# Fitting a nanobody to ribosomal protein uL6

An exposed β-strand poses an awkward chemical problem. Its backbone offers hydrogen bonds that almost any amino acid could make, so a binder must also suit the side chains around it. At this site on the large ribosomal subunit protein uL6 from Dehalococcoides mccartyi, those side chains mix hydrophobic surface with charges of both signs.

The target sequence: MSRIGKMPIKVPLGIKVDINGNDVTVKGPKGTLSRSFRPEVTINREGDYLVVAPVGTDKATRAFFGLSRTLLDNMIVGVKDGFDKNLEIVGVGMRADKDGDKVVFKVGFSHSVTVAPPAGITLSVDGTTKVKVSGINKEDVGQMAAEIRSIRKPDHYMGKGIRYAGEYVRIKPGKAIGKGAK

The starting binder, a 119-residue nanobody: EVKLVESGGGLVQPGGSLRLSCAASGFIVENHETGWYRQTPGKQRDLVADIIKEYITAYGDSVKGRFTISRDNTKNTVYLQMNSLKPEDTAVYYCARVDTIGDTKYYYWGQGTQVTVSS

Predicted complex (target, then binder):
């Protein structure tokens, strides 16, 4: 195993970390996160750093060690800076509109689709085509963004749909898309 | 075997309320797109309300604000709360599980429950 997996995690100024066995709570300007970590790891504070260490050398314990370090680092980044995932809507007449805390998508169906974000997630809309998913829990932000994209995945005909900002969408060359048995 | 059983239909006066229930077996409703459709004679089944994903819902324009879809995952049951009912809401209501494969939707339908709104 490389020494990179043992690198300590710096606790920035303004971040409070409480450790009780494997129960960790992290508080920062963006909010508070708590997690119970697997018993295959230990988590200790050493000055301004958090150190995650495996309790053994077997393959499963090394996997839990790597995951646990990443999850702890994400908690710190989340409460300090937050996480965002940007989405964009492509297609004539397709749009997103804010409705209180919810966002209403009109993406070429005969009906609209409403996303009511869970606690800890904020949706924002810039213009009518740019949607931002924000929160302090990286996993929750990623999952919500993926679910929104899945409302209308980009087609390969005209690239219409909801995509991640900067996502490459291959458009099929030269053939009439949708012609044939479909 | 996937099975959906609707209940709670009946006769109600305009402005009244009904709650439809859809008991599901053979799958876990939490893991699947499920919803309510309605049909009048001679017409196709129209979307009423759908839970596409945990926090993502769709409503037909004529029922938005009056009808609410929900589910109870511990009872594996999908509900449709229908308020401010109008004669135009008279139809057979079907519960469905919806599977999307590629660009094609596949439906598992219940037997339907009649809702009649009249004075």
């Amino acid at each position: 195993m490389s020494r990179i997996g043992k690198m300590p995690i710096k606790v920035p100024l303004g971040i409070k970390v409480d450790i009780n066995g494997n129960d960790v709570t992290v508080k920062g300007p963006k909010g508070t996160l708590s997690r119970s970590f697997r018993p295959e790891v230990t988590i200790n504070r050493e000055g301004d750093y958090l150190v995650v260490a495996p309790v053994g050398t077997d393959k499963a314990t090394r996997a839990f060690f790597g995951l646990s370090r990443t999850l702890l680092d994400n908690m710190i980044v989340g409460v300090k800076d937050g996480f965002d995932k940007n989405l964009e809507i492509v297609g004539v007449g397709m749009r997103a509109d804010k409705d209180g805390d919810k966002v209403v998508f009109k993406v070429g169906f005969s009906h609209s689709v409403t996303v009511a974000p869970p606690a800890g997630i904020t949706l924002s809309v810039d213009g009518t085509t740019k949607v931002k998913v924000s929160g302090i829990n990286k996993e929750d932000v990623g999952q919500m963004a993926a679910e929104i994209r899945s409302i209308r995945k980009p087609d390969h005909y005209m690239g219409k749909g909801i995509r991640y900002a900067g996502e490459y969408v291959r458009i099929k060359p030269g053939k009439a898309i949708g012609k044939g048995a479909k | 075997e996937v099975k959906l059983v609707e209940s709670g239909g009946g006769l109600v006066q305009p402005g009244g309320s009904l709650r439809l229930s859809c008991a599901a077996s053979g799958f876990i409703v939490e893991n699947h797109e499920t919803g309510w459709y309605r049909q009048t004679p001679g017409k196709q089944r129209d979307l009423v309300a759908d839970i596409i994903k945990e926090y993502i819902t769709a409503y037909g324009d004529s029922v938005k604000g009056r009808f609410t879809i929900s589910r109870d995952n511990t009872k594996n049951t999908v509900y449709l709360q229908m308020n401010s009912l109008k004669p135009e809401d008279t139809a057979v209501y079907y519960c469905a599980r919806v599977d999307t494969i590629g660009d094609t939707k596949y439906y598992y339908w219940g037997q339907g429950t009649q809702v009649t709104v009249s004075s």

All structures and binding outcomes here were computed, not measured. Residues are numbered sequentially along each chain, without an antibody numbering scheme.

The starting nanobody engaged mainly through CDR2. Its Y55 and T57 made backbone hydrogen bonds with target A116 and T114, respectively, and Y55 also rested against target P118 and M144. Binder I56 sat against target V115, E147 and I151, while binder I52 touched target V113 and binder K53 touched target E147. Binder A58 and framework residue L47 both met target H111.

Each design was made from the parent sequence, meaning the best one found up to that point.

## 1. Y55I

Y55I was predicted to make the nanobody a far looser binder than the parent sequence. The CDR2 tyrosine had paired with the backbone of target A116 and covered P118 and M144. With isoleucine, the binder could not be placed reliably. Isoleucine is hydrophobic too, but it is shorter and branches next to the backbone, so it may have fitted this surface poorly. The change was dropped.

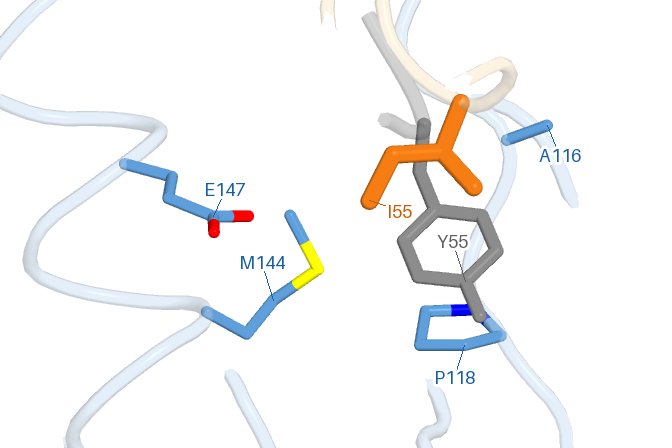
Y55I, with the old side chain in gray, the new one in orange, and target A116, P118, M144 and E147 in blue. Dashes in these pictures mark polar contacts in a single prediction; some don't hold up in repeat predictions, and the text doesn't count them.

## 2. H32Y+V98I+T104I

Grafting H32Y+V98I+T104I onto the parent sequence left its predicted grip about the same. Binder position 32 in CDR1 and positions 98 and 104 in CDR3 had no consistent target contact before or after, so the added hydrophobic bulk apparently had no partner. Elsewhere, binder I52, Y55 and I56 lost touch with target V113, M144 and E147, respectively, at no clear cost. These changes were not kept.

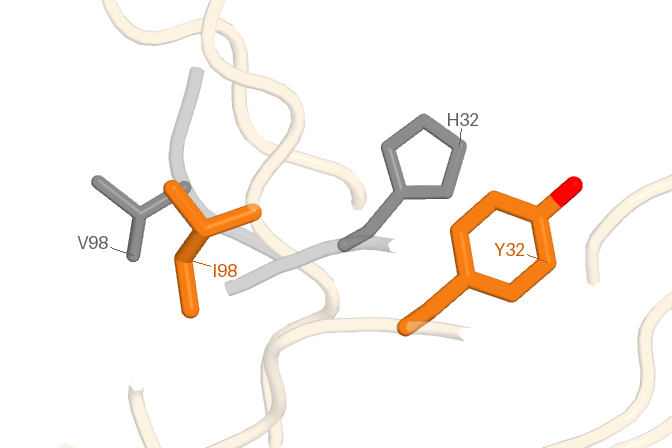
H32Y and V98I, with no target residue near enough to draw.

## 3. K53Y+Y55I+A58Y

Introducing K53Y+Y55I+A58Y sharply lowered predicted binding. These CDR2 positions had contacted target E147, the patch around P118, and H111, respectively, and the new design had no dependable binding mode. Y55I had done similar damage alone and could account for the result, which leaves the two new tyrosines unjudged. The starting sequence remained the parent.

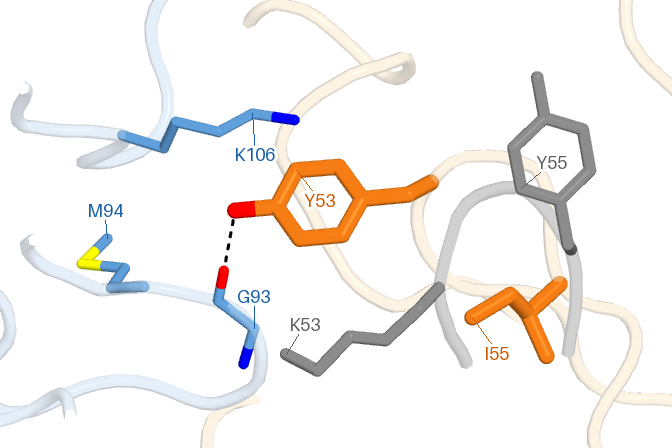
Y55I and K53Y, with the old binder overlaid on the new pose and target G93, M94 and K106 drawn.

## 4. N31K+T57N+T100K

N31K+T57N+T100K made the nanobody a tighter binder in the prediction. In CDR2, N57 kept threonine's backbone hydrogen bond with target T114. Position 31 in CDR1 and position 100 in CDR3 had no persistent target contact in either form. The contacts do not explain the gain, and no single change can take the credit. All three entered the parent sequence.

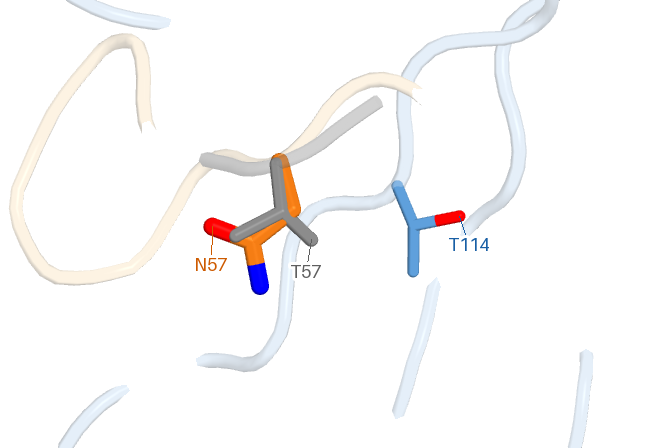
T57N beside target T114.

## 5. H32Y+N57T+K100T

Grafting on H32Y+N57T+K100T left the modelled grip essentially unchanged. The restored binder T57 kept its backbone pairing with target T114 and added a hydrogen bond to that residue's backbone. Binder A58 shifted from target H111 to V113, while binder positions 32 and 100 stayed unengaged.

Undoing two of the previous changes thus cost little. That hints at a role for binder K31, although the accompanying H32Y clouds the comparison. The parent sequence stayed as it was.

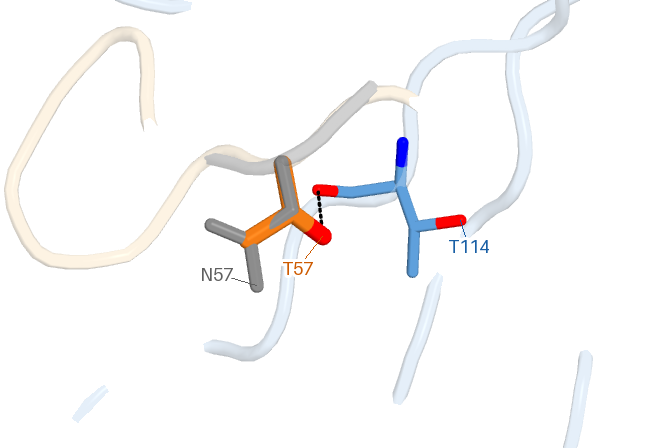
N57T beside target T114.

## 6. E30R

Introducing E30R left predicted binding intact. This reversed a charge in CDR1, but neither glutamate nor arginine held a contact with the target. The position was probably too far from the interface for its charge to matter much. E30 was retained.

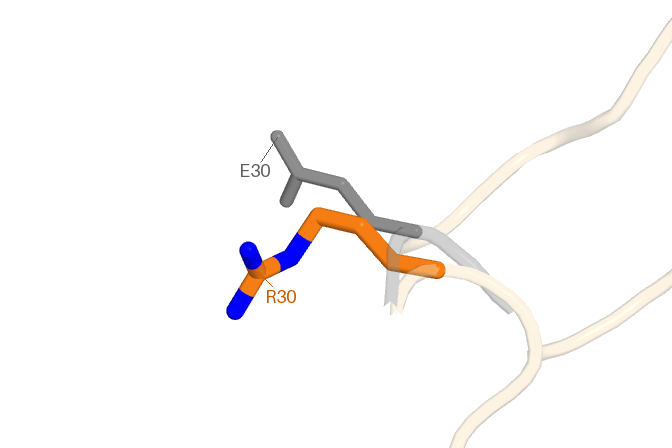
E30R, with no target residue within drawing range.

## 7. Y59S

Y59S was predicted to give a much looser binder. In the parent sequence, this CDR2 tyrosine made a backbone hydrogen bond with target S112, and with serine no convincing complex emerged. Serine has the same backbone groups, so the loss suggests that a larger, more hydrophobic side chain helped hold this stretch in position for pairing. The change was discarded.

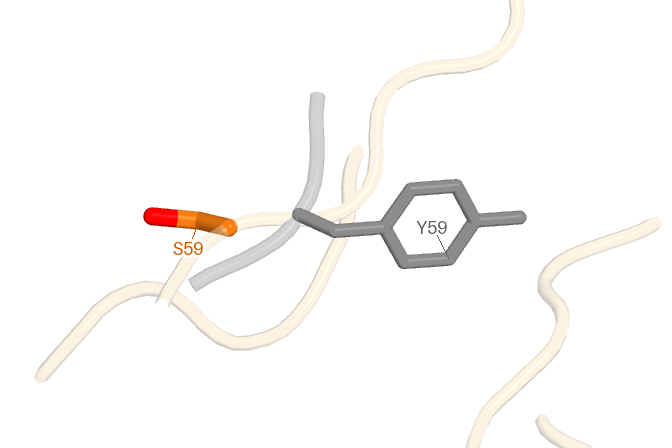
Y59S, with the old binder overlaid on the new pose and no target residue close enough to show.

## 8. Y59L

Grafting Y59L onto the parent sequence improved its predicted grip. Leucine preserved the backbone bond with target S112. Nearby, binder framework residue D61 gained a backbone hydrogen bond with target S110 and settled against S110 and H111. Binder I52 and I56 lost their contacts with target V113 and I151, respectively.

Leucine may have supplied the hydrophobic bulk that serine lacked while letting the backbone pairing run farther than tyrosine did. L59 was carried forward.

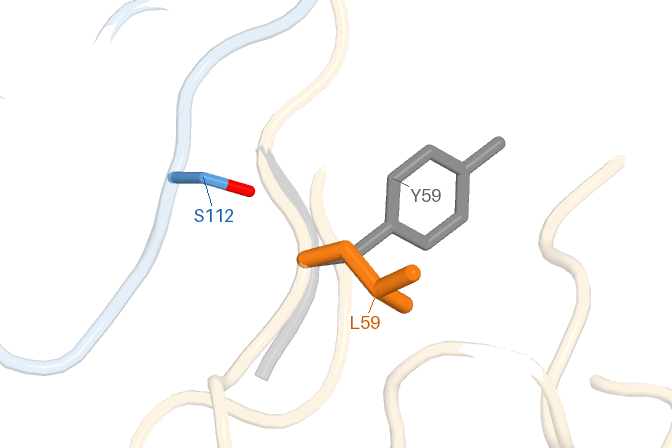
Y59L beside target S112.

## 9. N57T+L59Y+K100T

Introducing N57T+L59Y+K100T lowered computed binding. Binder positions 57 and 59 still paired with target T114 and S112, but binder D61 lost its hold on target S110 and H111. A glancing contact between binder K100 and target S150 also disappeared. Binder I52 and I56 regained their earlier contacts, and binder K64 formed a hydrogen bond to target S112, without making up the difference.

This largely mirrored design 8, making L59Y the likeliest cause, though it was not isolated here. None of the reversions was kept.

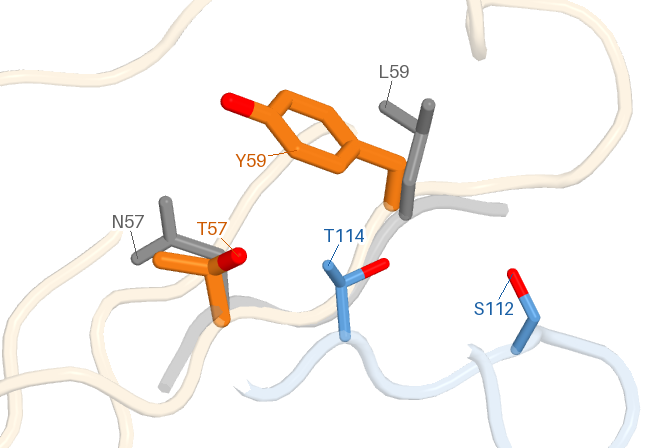
N57T and L59Y alongside target S112 and T114.

## 10. Y55I

Y55I, made on the updated parent sequence, gave a far looser predicted binder. Here the tyrosine had touched and hydrogen-bonded to target E147, in addition to its contacts with A116, P118 and M144. With isoleucine, the binder's placement again became uncertain. The longer backbone pairing was apparently not enough to compensate, and Y55 stayed.

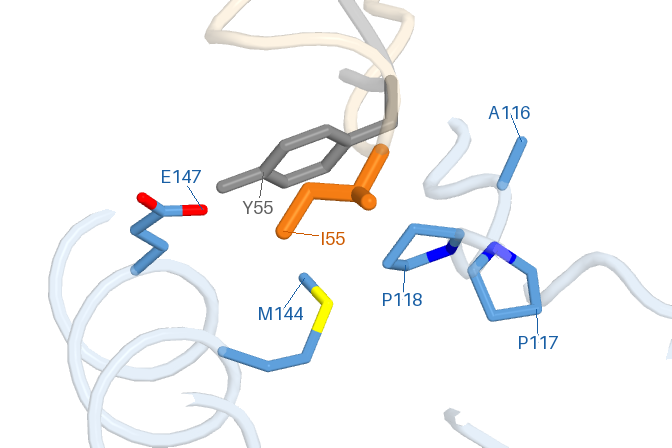
Y55I among target A116, P117, P118, M144 and E147.

## 11. K53N

Grafting K53N onto the parent sequence strengthened its modelled grip. The CDR2 lysine had lain against E147 on the target's helix without forming a salt bridge, whereas asparagine made a hydrogen bond to it. Lysine might seem the natural partner for glutamate, but the shorter, less flexible amide probably put a donor in a better position. N53 joined the parent sequence.

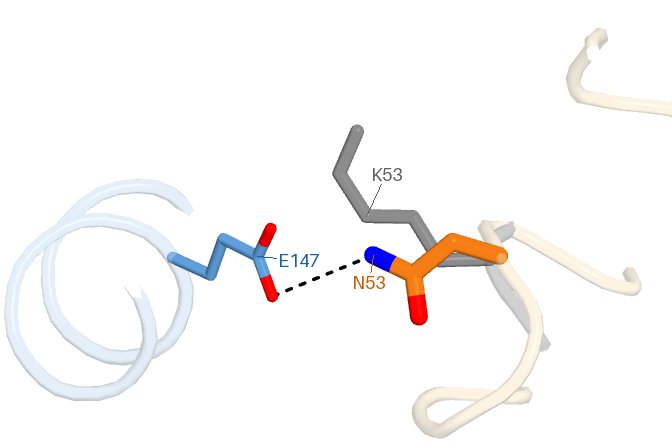
K53N beside target E147.

## 12. Y55F

Introducing Y55F left expected binding about level. Phenylalanine kept the backbone bond with target A116 and the contact with P118, but not that with M144. Binder I56 and A58 also lost contact with target E147 and H111, respectively. The tyrosine hydroxyl therefore seemed dispensable as long as the ring remained. With no clear gain, the change was not adopted.

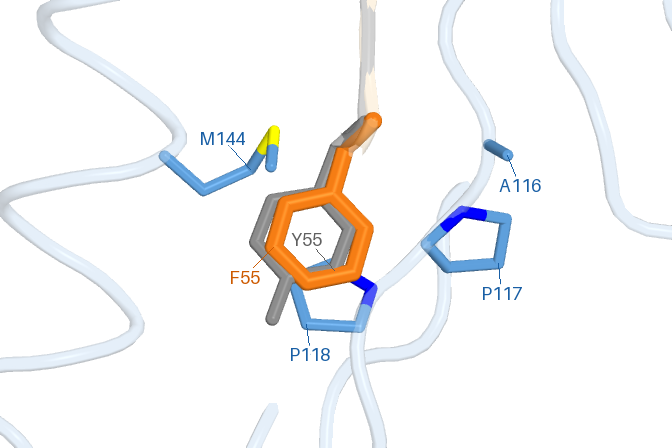
Y55F with target A116, P117, P118 and M144.

## 13. D103W

D103W was predicted to make the nanobody a looser binder. The CDR3 aspartate had formed a salt bridge with target K153, whereas tryptophan only grazed target K153 and P154. The large ring apparently buried too little surface to repay the lost charge pair. D103 was retained.

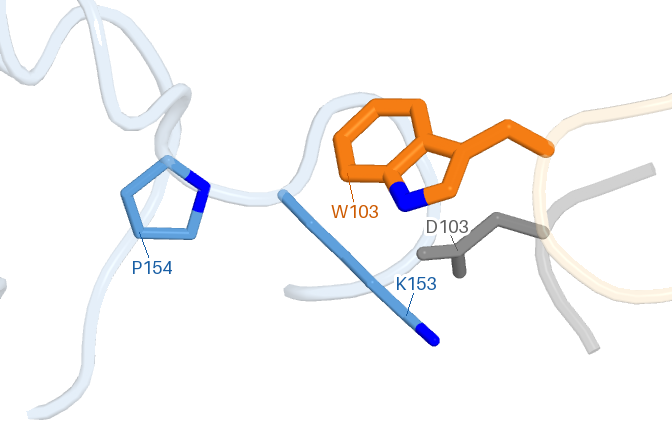
D103W near target K153 and P154.

## 14. Y55R

Grafting on Y55R made little difference to the computed grip. Arginine kept the backbone bond with target A116, lay against P118 and M144, and added a salt bridge with E147. Meanwhile, binder N53 lost its hydrogen bond to E147 and binder D103 lost its salt bridge with target K153, which may have cancelled the gain.

Position 55 evidently did not need an aromatic ring. Like tyrosine and phenylalanine, arginine reaches farther than isoleucine, ends in a flat group and has no branch beside the backbone. The parent sequence kept Y55.

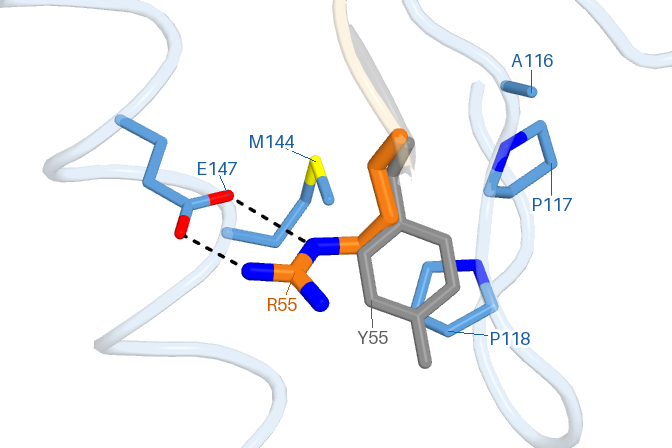
Y55R with target A116, P117, P118, M144 and E147.

## 15. N57K

Introducing N57K left predicted binding much as it was. Lysine made the same backbone bond with target T114 as asparagine and threonine had, suggesting that this position worked mainly through its main chain. Binder Y55 gained a contact with target E147, while binder K100 came close to target K153, a potentially repulsive pairing. The change was not carried forward.

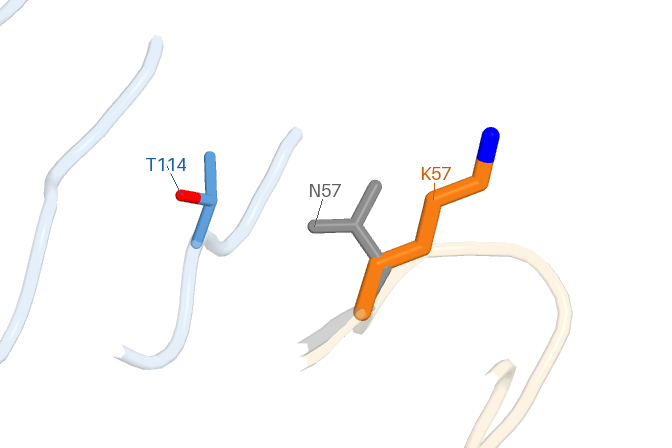
N57K beside target T114.

## 16. I56Q

I56Q gave a looser binder than the parent sequence in the prediction. The CDR2 isoleucine had nestled against target V115 and E147, between strand and helix. Glutamine touched target V115 and I151 and hydrogen-bonded to the E147 backbone. Binder I52 regained target V113, but binder N53 lost its bond to E147. That loss, or the cost of placing an amide in largely hydrophobic surroundings, may have outweighed the new contacts. I56 stayed.

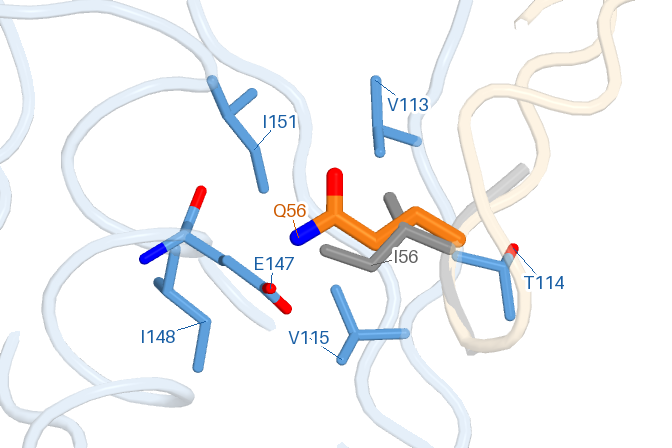
I56Q among target V113, T114, V115, E147, I148 and I151.

## What this target wants from a binder

The best sequence overall was design 11, which carried N31K+K53N+T57N+Y59L+T100K. It was predicted to bind far better than the starting nanobody, with a confidently modelled interface.

The final sequence: EVKLVESGGGLVQPGGSLRLSCAASGFIVEKHETGWYRQTPGKQRDLVADIINEYINALGDSVKGRFTISRDNTKNTVYLQMNSLKPEDTAVYYCARVDKIGDTKYYYWGQGTQVTVSS

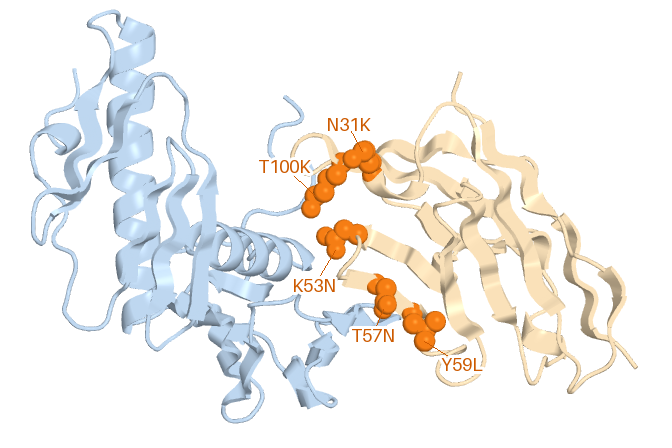
The whole final complex, with the target in pale blue, the binder in pale orange and the side chains that differ from the start as orange spheres.

The predictions favored a binder that paired its backbone along the target's strand and the loops at either end. Binder positions 55, 57, 59 and 61 bonded to target A116, T114, S112 and S110, respectively, with binder L47, A58 and D61 gathered around target H111.

Along that stretch of the binder, position 55 suited a long side chain with a flat end, and tyrosine, phenylalanine and arginine fared about equally. Position 56 favored hydrophobic isoleucine over glutamine, while position 57 accepted threonine, asparagine or lysine. Position 59 did best with leucine, followed by tyrosine. For the target's charged residues, the predictions favored asparagine at binder position 53 to bond with E147, and aspartate at 103 to pair with K153.

The changes to avoid were above all isoleucine at 55 and serine at 59, with smaller predicted penalties for glutamine at 56 and tryptophan at 103. Changes at binder positions 30, 32, 98 and 104, which lay off the modelled interface, brought no clear benefit.